# An antibody Fv against a putative gamma-glutamylcyclotransferase from Deinococcus

Target: MTPQPTHVFVYGTLMPGERNAHLTAAGVPQAQPATLRGFTLYHLHPEAYPALRPGPAEAQVRGVLLTYGPEAWAAALPQLDELEGVDEQPPLYTREVATLQLDSGEEVAAWVYIYARPDRLAQPGAVPVAGGDWRAAPHRERPAAGER

Starting Fv, numbered sequentially along each chain: VH: DVQLQESGPSLVKPSQTLSLTCSVTGDSVEDDGWSWIRKFPGNRLEYMGYVFKQDKANYNPSLKSRISITRDTSKNQYYLDLNSVTTEDTATYYCANDYNEYWGQGTLVTVSA VL: DIVLTQSPATLSVTPGNSVSLSCRASQSGRSELHWYQQKSHESPRLLIKYQDEKASGIPSRFRGRGRGTRFRLSINSVETEDFGMYFCQQISRNHFTFGGGTKLEIK

Backbone model:
Amino acid sequence: MTPQPTHVFVYGTLMPGERNAHLTAAGVPQAQPATLRGFTLYHLHPEAYPALRPGPAEAQVRGVLLTYGPEAWAAALPQLDELEGVDEQPPLYTREVATLQLDSGEEVAAWVYIYARPDRLAQPGAVPVAGGDWRAAPHRERPAAGER
Amino acid sequence: DVQLQESGPSLVKPSQTLSLTCSVTGDSVEDDGWSWIRKFPGNRLEYMGYVFKQDKANYNPSLKSRISITRDTSKNQYYLDLNSVTTEDTATYYCANDYNEYWGQGTLVTVSA
Amino acid sequence: DIVLTQSPATLSVTPGNSVSLSCRASQSGRSELHWYQQKSHESPRLLIKYQDEKASGIPSRFRGRGRGTRFRLSINSVETEDFGMYFCQQISRNHFTFGGGTKLEIK
Repeated sequence: MTPQPTHVFVYGTLMPGERNAHLTAAGVPQAQPATLRGFTLYHLHPEAYPALRPGPAEAQVRGVLLTYGPEAWAAALPQLDELEGVDEQPPLYTREVATLQLDSGEEVAAWVYIYARPDRLAQPGAVPVAGGDWRAAPHRERPAAGER
Repeated sequence: DVQLQESGPSLVKPSQTLSLTCSVTGDSVEDDGWSWIRKFPGNRLEYMGYVFKQDKANYNPSLKSRISITRDTSKNQYYLDLNSVTTEDTATYYCANDYNEYWGQGTLVTVSA
Repeated sequence: DIVLTQSPATLSVTPGNSVSLSCRASQSGRSELHWYQQKSHESPRLLIKYQDEKASGIPSRFRGRGRGTRFRLSINSVETEDFGMYFCQQISRNHFTFGGGTKLEIK
């Protein structure tokens, strides 16, 4: 029996410095840069949050691996699932395990939130994020430093 | 500074097409989304729709059969066409940029015989 | 479809006092709720983005909060320039719905 990870890959508004970072920061996780391969990242306009979907094998998404202790993970998980609408009918995102690559070359299994409404991606305003890095996407919503 | 300005007729007869122009300065309509919103008598707002990159548009379902939002990047303008209007389409029409941070001043359009 | 219910419909206040305006969503989801101000003879003005982020140039007396289905806009020490209409808007899951508005008027 393999224990489920207490690691989550974040690639959008949950990343450090992004508008929902308070949900991931509370358990004081270790944060490491990571890459997820085989997925395409979209910016959803005007929702101003990303959608992650399976894509070509060479596609990649740049983000952050957050590593929690078990108690901190147990406290964080329900809040993340609520934000990501995991229990909605139909779900907004599903939470699945995927393999990430750290900058060291090490591979790590982690939870990933995958967008579960492909019909939305057929509508206007779903724009692929060039380079797969939300932080470099033009026109995403971000408060200016010092305005909070 | 980004500025938006609506222009077009203030009076339209029932069954005609309402056509409005939004002229934009200080930003390009080529990128991002560009919206139309209206305010009815009695202070109710309705989001009508937007046009986005590559001239793709998303419309309020209540208007979907009657509405068209388009743009002309060479003139830095975008447009509203609302077909088959009735007196219930009397409202102040606003254009607004992506995320509705900048709004035009609004133009009152009355639909009356 | 998501329905936004704002209350009260009209709120009378003496300048210098504080107020809180309510916006309730009929369904829970991602909390992408914005607040707008519209003064007489003016266009709407974005006040608050994403529940609690002030838009550029918005005074500190305006504060937003809430999540799920219940959201509030607070105005501490109301000034005479604050009177007008206030609207909430939710854009969660591609729903572009406005509330019916709250009129803030001088008592």

All structures here are computed, as is every verdict on whether binding rises, falls or holds; nothing is measured.

## Around CDR-L2

The first design combines light-chain Tyr50→Gln and Glu53→Leu, and is a poorer predicted binder. In the starting Fv, our template, Tyr50 lies against target Arg19, Ala48 and Glu141, while Glu53 has no steady partner. The mutant cannot be placed reliably, but losing the ring's broad surface is a plausible cost.

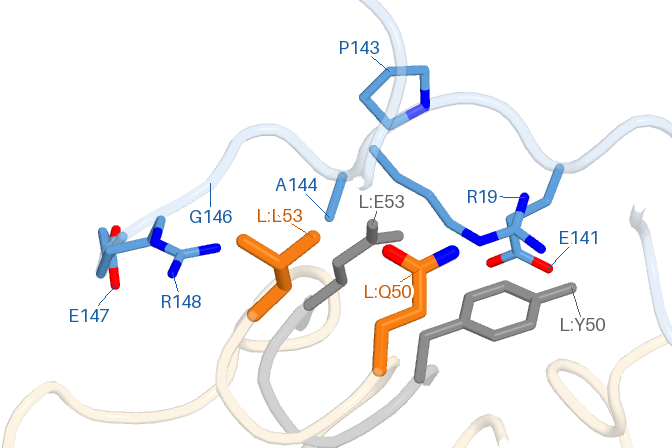
Light-chain Tyr50→Gln and Glu53→Leu near target Arg19, Glu141 and Glu147, with old side chains gray, new ones orange and target residues blue. Here and below, any dashes link polar atoms that lie close in one sampled model; the text goes by what most predictions agree on, which may be fewer bonds.

Light-chain Lys54→Arg leaves predicted binding essentially unchanged. Neither side chain holds a lasting contact with the target, and the charge is conserved. The template keeps lysine.

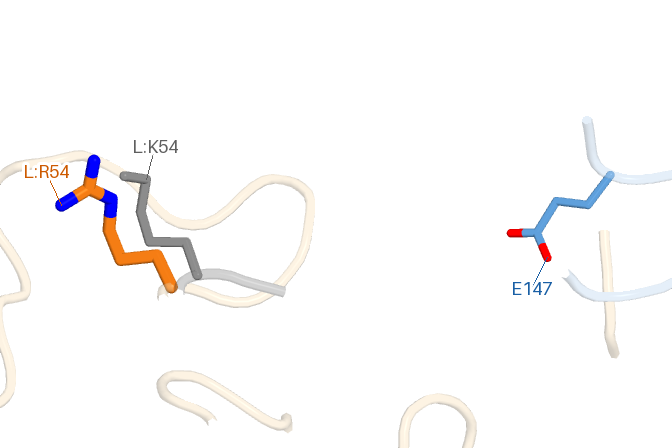
Light-chain Lys54→Arg beside target Glu147.

Heavy-chain Gly33→Leu with light-chain Lys49→Tyr is predicted to weaken binding. Gly33, in CDR-H1, grazes target His45, and framework Lys49 forms a salt bridge with target Glu141. The new pose is uncertain, so either added bulk or lost charge could be responsible.

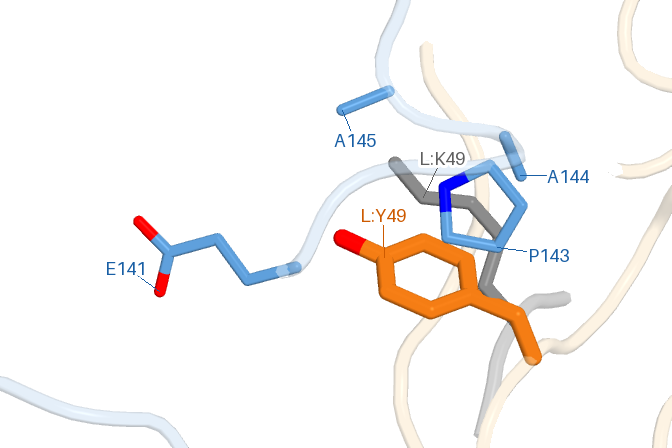
Light-chain Lys49→Tyr near target Glu141 and Pro143.

## CDR-H3 and the surrounding loops

Heavy-chain Asp98→Glu gives a better predicted binder and becomes the template. This CDR-H3 residue keeps its hydrogen bond and packing with target His45, and now reaches target Pro46 too. Heavy-chain Tyr99 withdraws from both, while light-chain Asp52 gains a salt bridge to target Arg148. The extra methylene probably lets the acid cover more of this loop.

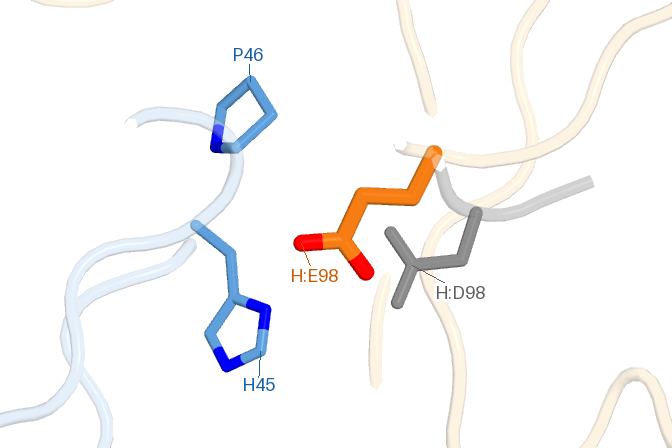
Heavy-chain Asp98→Glu with target His45 and Pro46.

With heavy-chain Asp31→Ser and light-chain Tyr50→Leu, predicted binding is reduced. Asp31 only brushes target His139, whereas Tyr50 rests on target Arg19 and Glu141. No dependable pose emerges. Both designs lacking this tyrosine suffer, suggesting that the ring matters, though neither tests it alone.

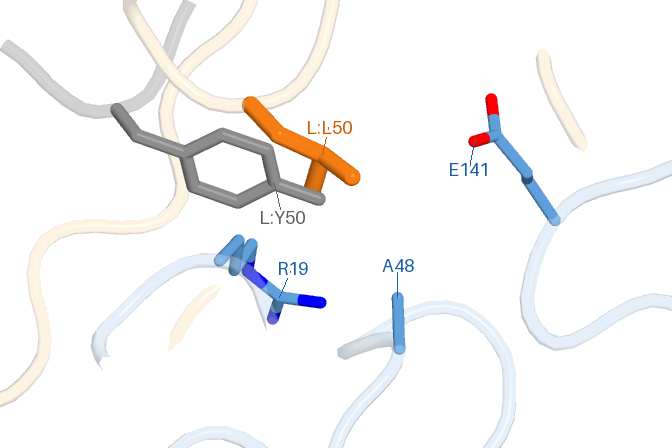
Light-chain Tyr50→Leu among target Arg19, Ala48 and Glu141.

Heavy-chain Tyr99→Trp plus light-chain Glu32→Trp makes a much poorer predicted binder. Tyr99 contacts target Ala48 and Glu141 and hydrogen-bonds to the backbone of target His139; Glu32, in CDR-L1, pairs with target Arg19. The complex becomes too uncertain to read, but two indoles may crowd the interface, and tryptophan cannot replace a salt bridge.

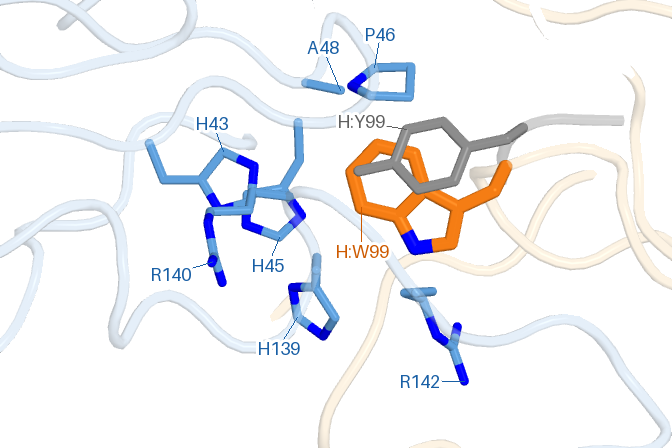
Heavy-chain Tyr99→Trp near target His45, Pro46, Ala48 and His139.

Light-chain Ser28→Asp and Phe96→Met together are predicted to weaken binding sharply. Ser28 sits at the fringe of target Glu88, and Phe96, in CDR-L3, covers target Pro46. Without a trustworthy pose, I can only suspect repulsion between acids, the loss of aromatic packing on proline, or both.

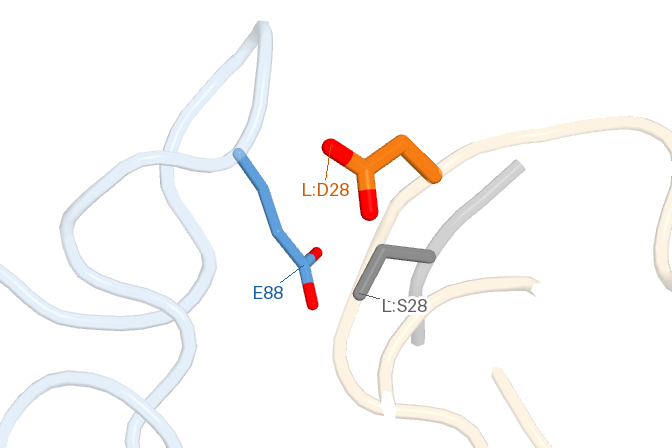
Light-chain Ser28→Asp beside target Glu88.

Heavy-chain Tyr99→Lys improves predicted binding and is carried forward. Lysine still lies against target Glu141 but gives up the tyrosine's contacts with target Ala48 and His139, and heavy-chain Asp32 also loses its hydrogen bond to His139. A flexible, positive side chain may suit the nearby acid better than a ring, although no salt bridge appears.

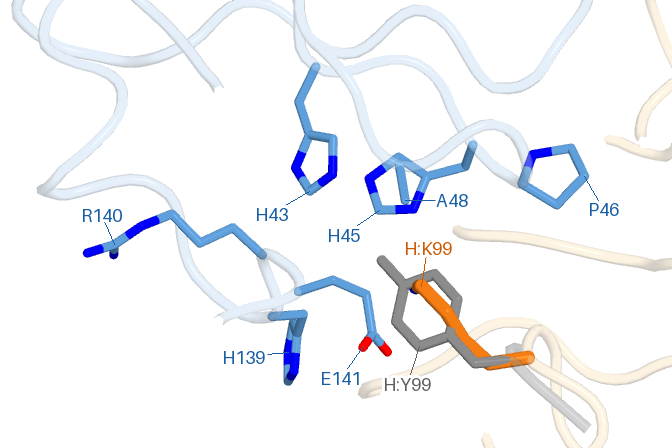
Heavy-chain Tyr99→Lys near target Ala48, His139 and Glu141.

## CDR-L3 and the loops of both chains

Heavy-chain Lys56→Asp with light-chain Asn94→Gln is predicted to strengthen binding, and both enter the template. In CDR-H2, Asp56 makes less contact with target Pro124 than lysine does. In CDR-L3, the longer Gln94 preserves the hydrogen bond to target Gln123 and adds packing against target Arg120. Nearby, light-chain Ser92 gains a backbone hydrogen bond to target Tyr49, and light-chain Arg93 a salt bridge to target Glu88, though some contacts elsewhere lapse. CDR-L3 may be better seated, but neither mutation can take sole credit.

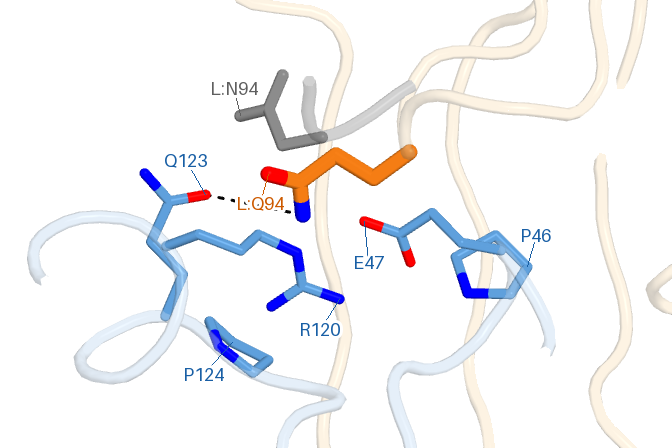
Light-chain Asn94→Gln near target Glu47, Arg120 and Gln123.

Predicted binding falls steeply with light-chain Lys54→Asp and Arg93→Leu. Position 54 loses a backbone hydrogen bond to target Glu147. Arg93 pairs with target Glu88 and leans on target Leu92; leucine instead touches target Arg117. Removing the like charges at Arg117 seems not to repay the lost salt bridge, and an acid near Glu147 may add to the cost.

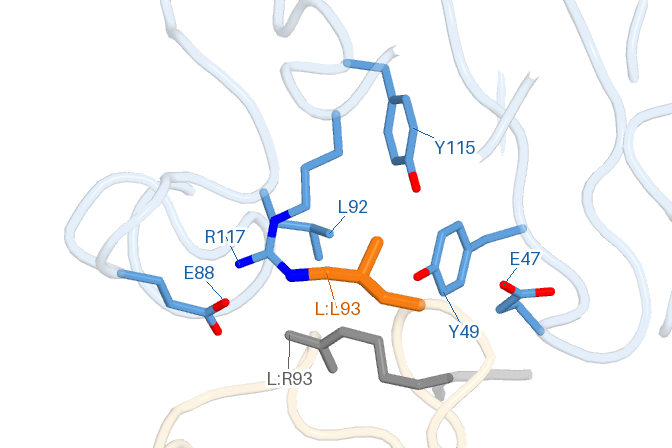
Light-chain Arg93→Leu among target Glu88, Leu92 and Arg117.

Heavy-chain Gly33→Tyr alone yields a far poorer predicted binder. Glycine has no steady contact here, and tyrosine adds packing against target His45, so the contacts do not explain the drop. Taken with the earlier leucine design, it suggests little room for bulk, or a loop that needs glycine's flexibility.

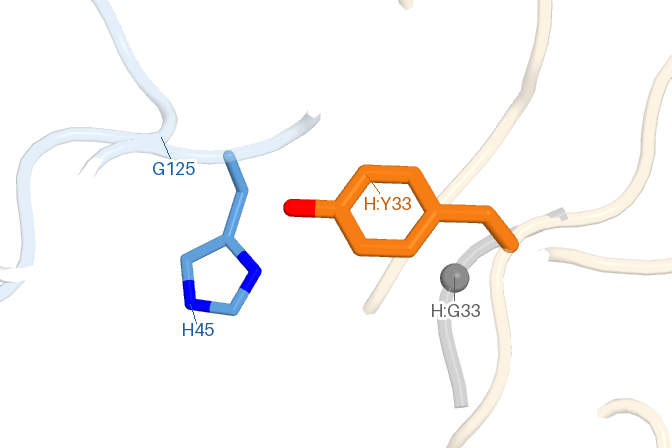
Heavy-chain Gly33→Tyr near target His45 and Gly125.

For light-chain Arg30→Tyr with Ser92→Asp, predicted binding is greatly reduced. Arg30 is a hub in CDR-L1: it bridges to target Glu84, hydrogen-bonds to target Thr13 and the Leu83 backbone, and packs against target Tyr49, Leu83 and Leu92. Ser92 has its backbone bond to Tyr49. The mutant's placement is unresolved, but tyrosine is unlikely to reproduce arginine's combination of reach and charge.

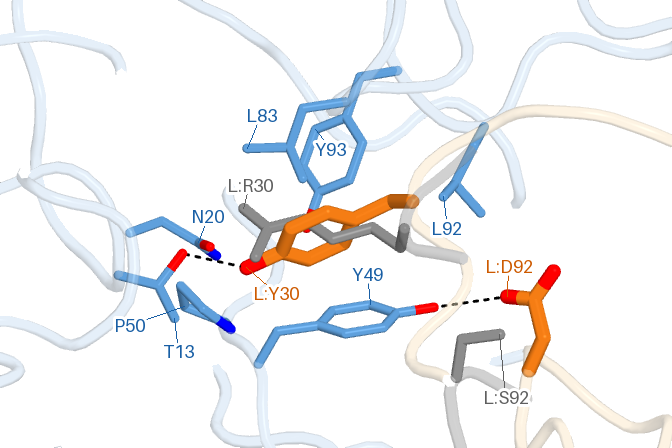
Light-chain Arg30→Tyr and Ser92→Asp near target Thr13, Tyr49, Leu83 and Leu92.

Light-chain Lys54→Arg paired with Ile91→Arg is a better predicted binder and becomes the template. Arg54 merely skims target Glu147, losing lysine's backbone bond, and Arg91 grazes target Glu47 just as isoleucine does. These contacts offer no explanation, though longer-range attraction to the acids is possible. The earlier neutral result for Lys54→Arg hints at Arg91, but comes from a different template.

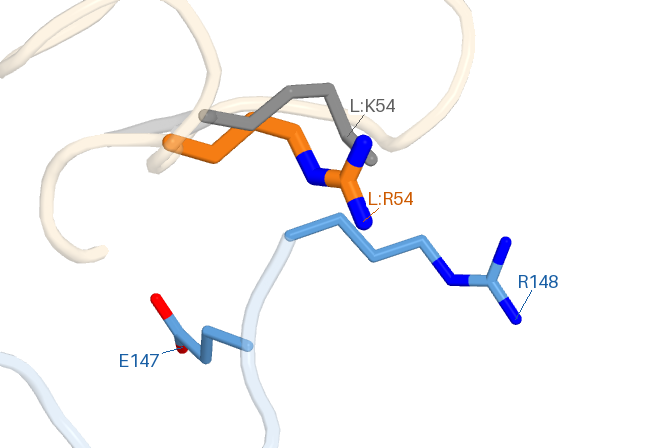
Light-chain Lys54→Arg near target Glu147 and Arg148.

## CDR-L1 and its light-chain neighbors

Light-chain Gly29→Val is predicted to weaken binding substantially. Glycine's backbone hydrogen-bonds to target Glu88, while valine makes no stable contact. Light-chain Arg30 loses its hydrogen bonds to target Thr13 and Leu83, and framework light-chain Arg67 its salt bridge to target Glu82. A few contacts form elsewhere, but the branched side chain probably displaces the loop.

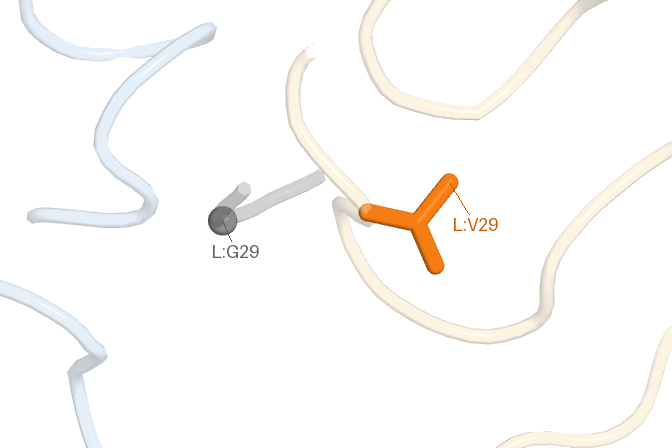
Light-chain Gly29→Val, with the old binder laid onto the new pose and no target residue close enough to draw.

Light-chain Glu32→Leu with Asp52→Asn leaves predicted binding much reduced. Leucine settles against target Tyr49, replacing glutamate's salt bridge to target Arg19 and hydrogen bond to target Asn20. Position 52 loses only a marginal contact with target Arg148. As with the tryptophan design, the missing acid at 32 is a likely but unisolated cause.

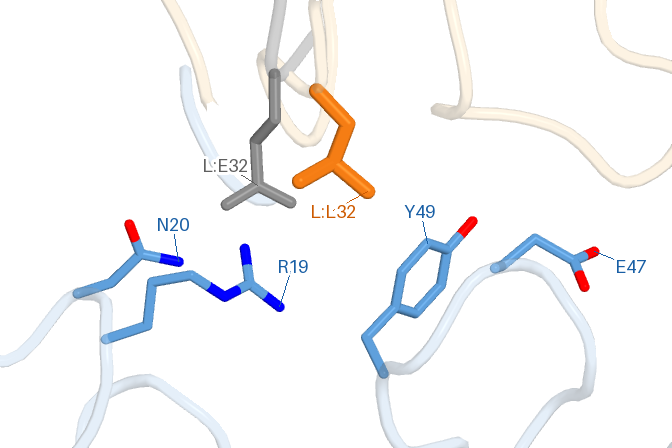
Light-chain Glu32→Leu among target Arg19, Asn20 and Tyr49.

Light-chain Arg91→Asn and Arg93→Tyr produce a far poorer predicted binder. Asn91 gains hydrogen bonds to the backbone of target Pro46 and Glu47, and Tyr93 spreads over target Leu92, Arg117 and Arg120. However, the salt bridge to target Glu88 disappears, and two positive charges leave an acidic neighborhood, which may outweigh the added contacts.

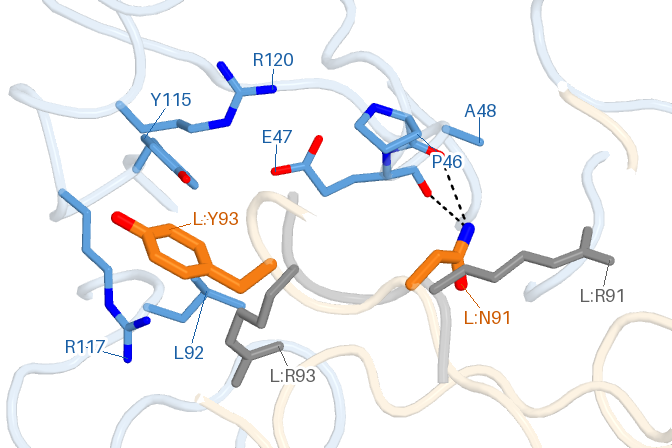
Light-chain Arg91→Asn and Arg93→Tyr near target Pro46, Glu47, Leu92 and Arg117.

## The whole interface

The best design carries heavy-chain Lys56→Asp, Asp98→Glu and Tyr99→Lys, with light-chain Lys54→Arg, Ile91→Arg and Asn94→Gln. It is a far better predicted binder than the start, with a confidently modelled interface.

Its sequence: VH: DVQLQESGPSLVKPSQTLSLTCSVTGDSVEDDGWSWIRKFPGNRLEYMGYVFKQDDANYNPSLKSRISITRDTSKNQYYLDLNSVTTEDTATYYCANEKNEYWGQGTLVTVSA VL: DIVLTQSPATLSVTPGNSVSLSCRASQSGRSELHWYQQKSHESPRLLIKYQDERASGIPSRFRGRGRGTRFRLSINSVETEDFGMYFCQQRSRQHFTFGGGTKLEIK

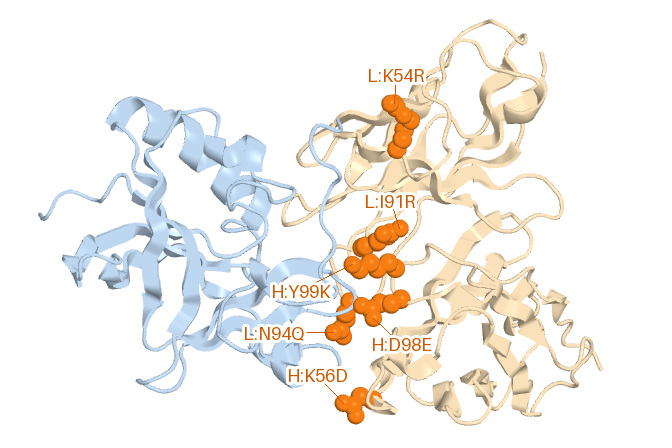
The final complex, with the target pale blue, the binder pale orange and side chains that differ from the start as orange spheres.

The predictions favor a binder that matches this target's charged loops. On the light chain, that means arginines at 30 and 93 for target Glu84 and Glu88, supported by Arg67 at target Glu82, and an acid at 32 for target Arg19 and Asn20. Light-chain Tyr50 and Phe96 supply aromatic surfaces for target Arg19 and Pro46, while Gln94 reaches target Arg120 and Gln123. Most of these preferences are inferred from contacts and paired mutations.

On the heavy chain, single mutations favor glutamate at 98 against target His45 and Pro46, and lysine at 99 beside target Glu141. Heavy-chain Tyr50 and Phe52, never varied, also hold the target's His45 loop.

The predictions argue against enlarging heavy-chain Gly33 or light-chain Gly29, and against trading the light chain's salt bridges for hydrophobic packing, even where that adds contacts.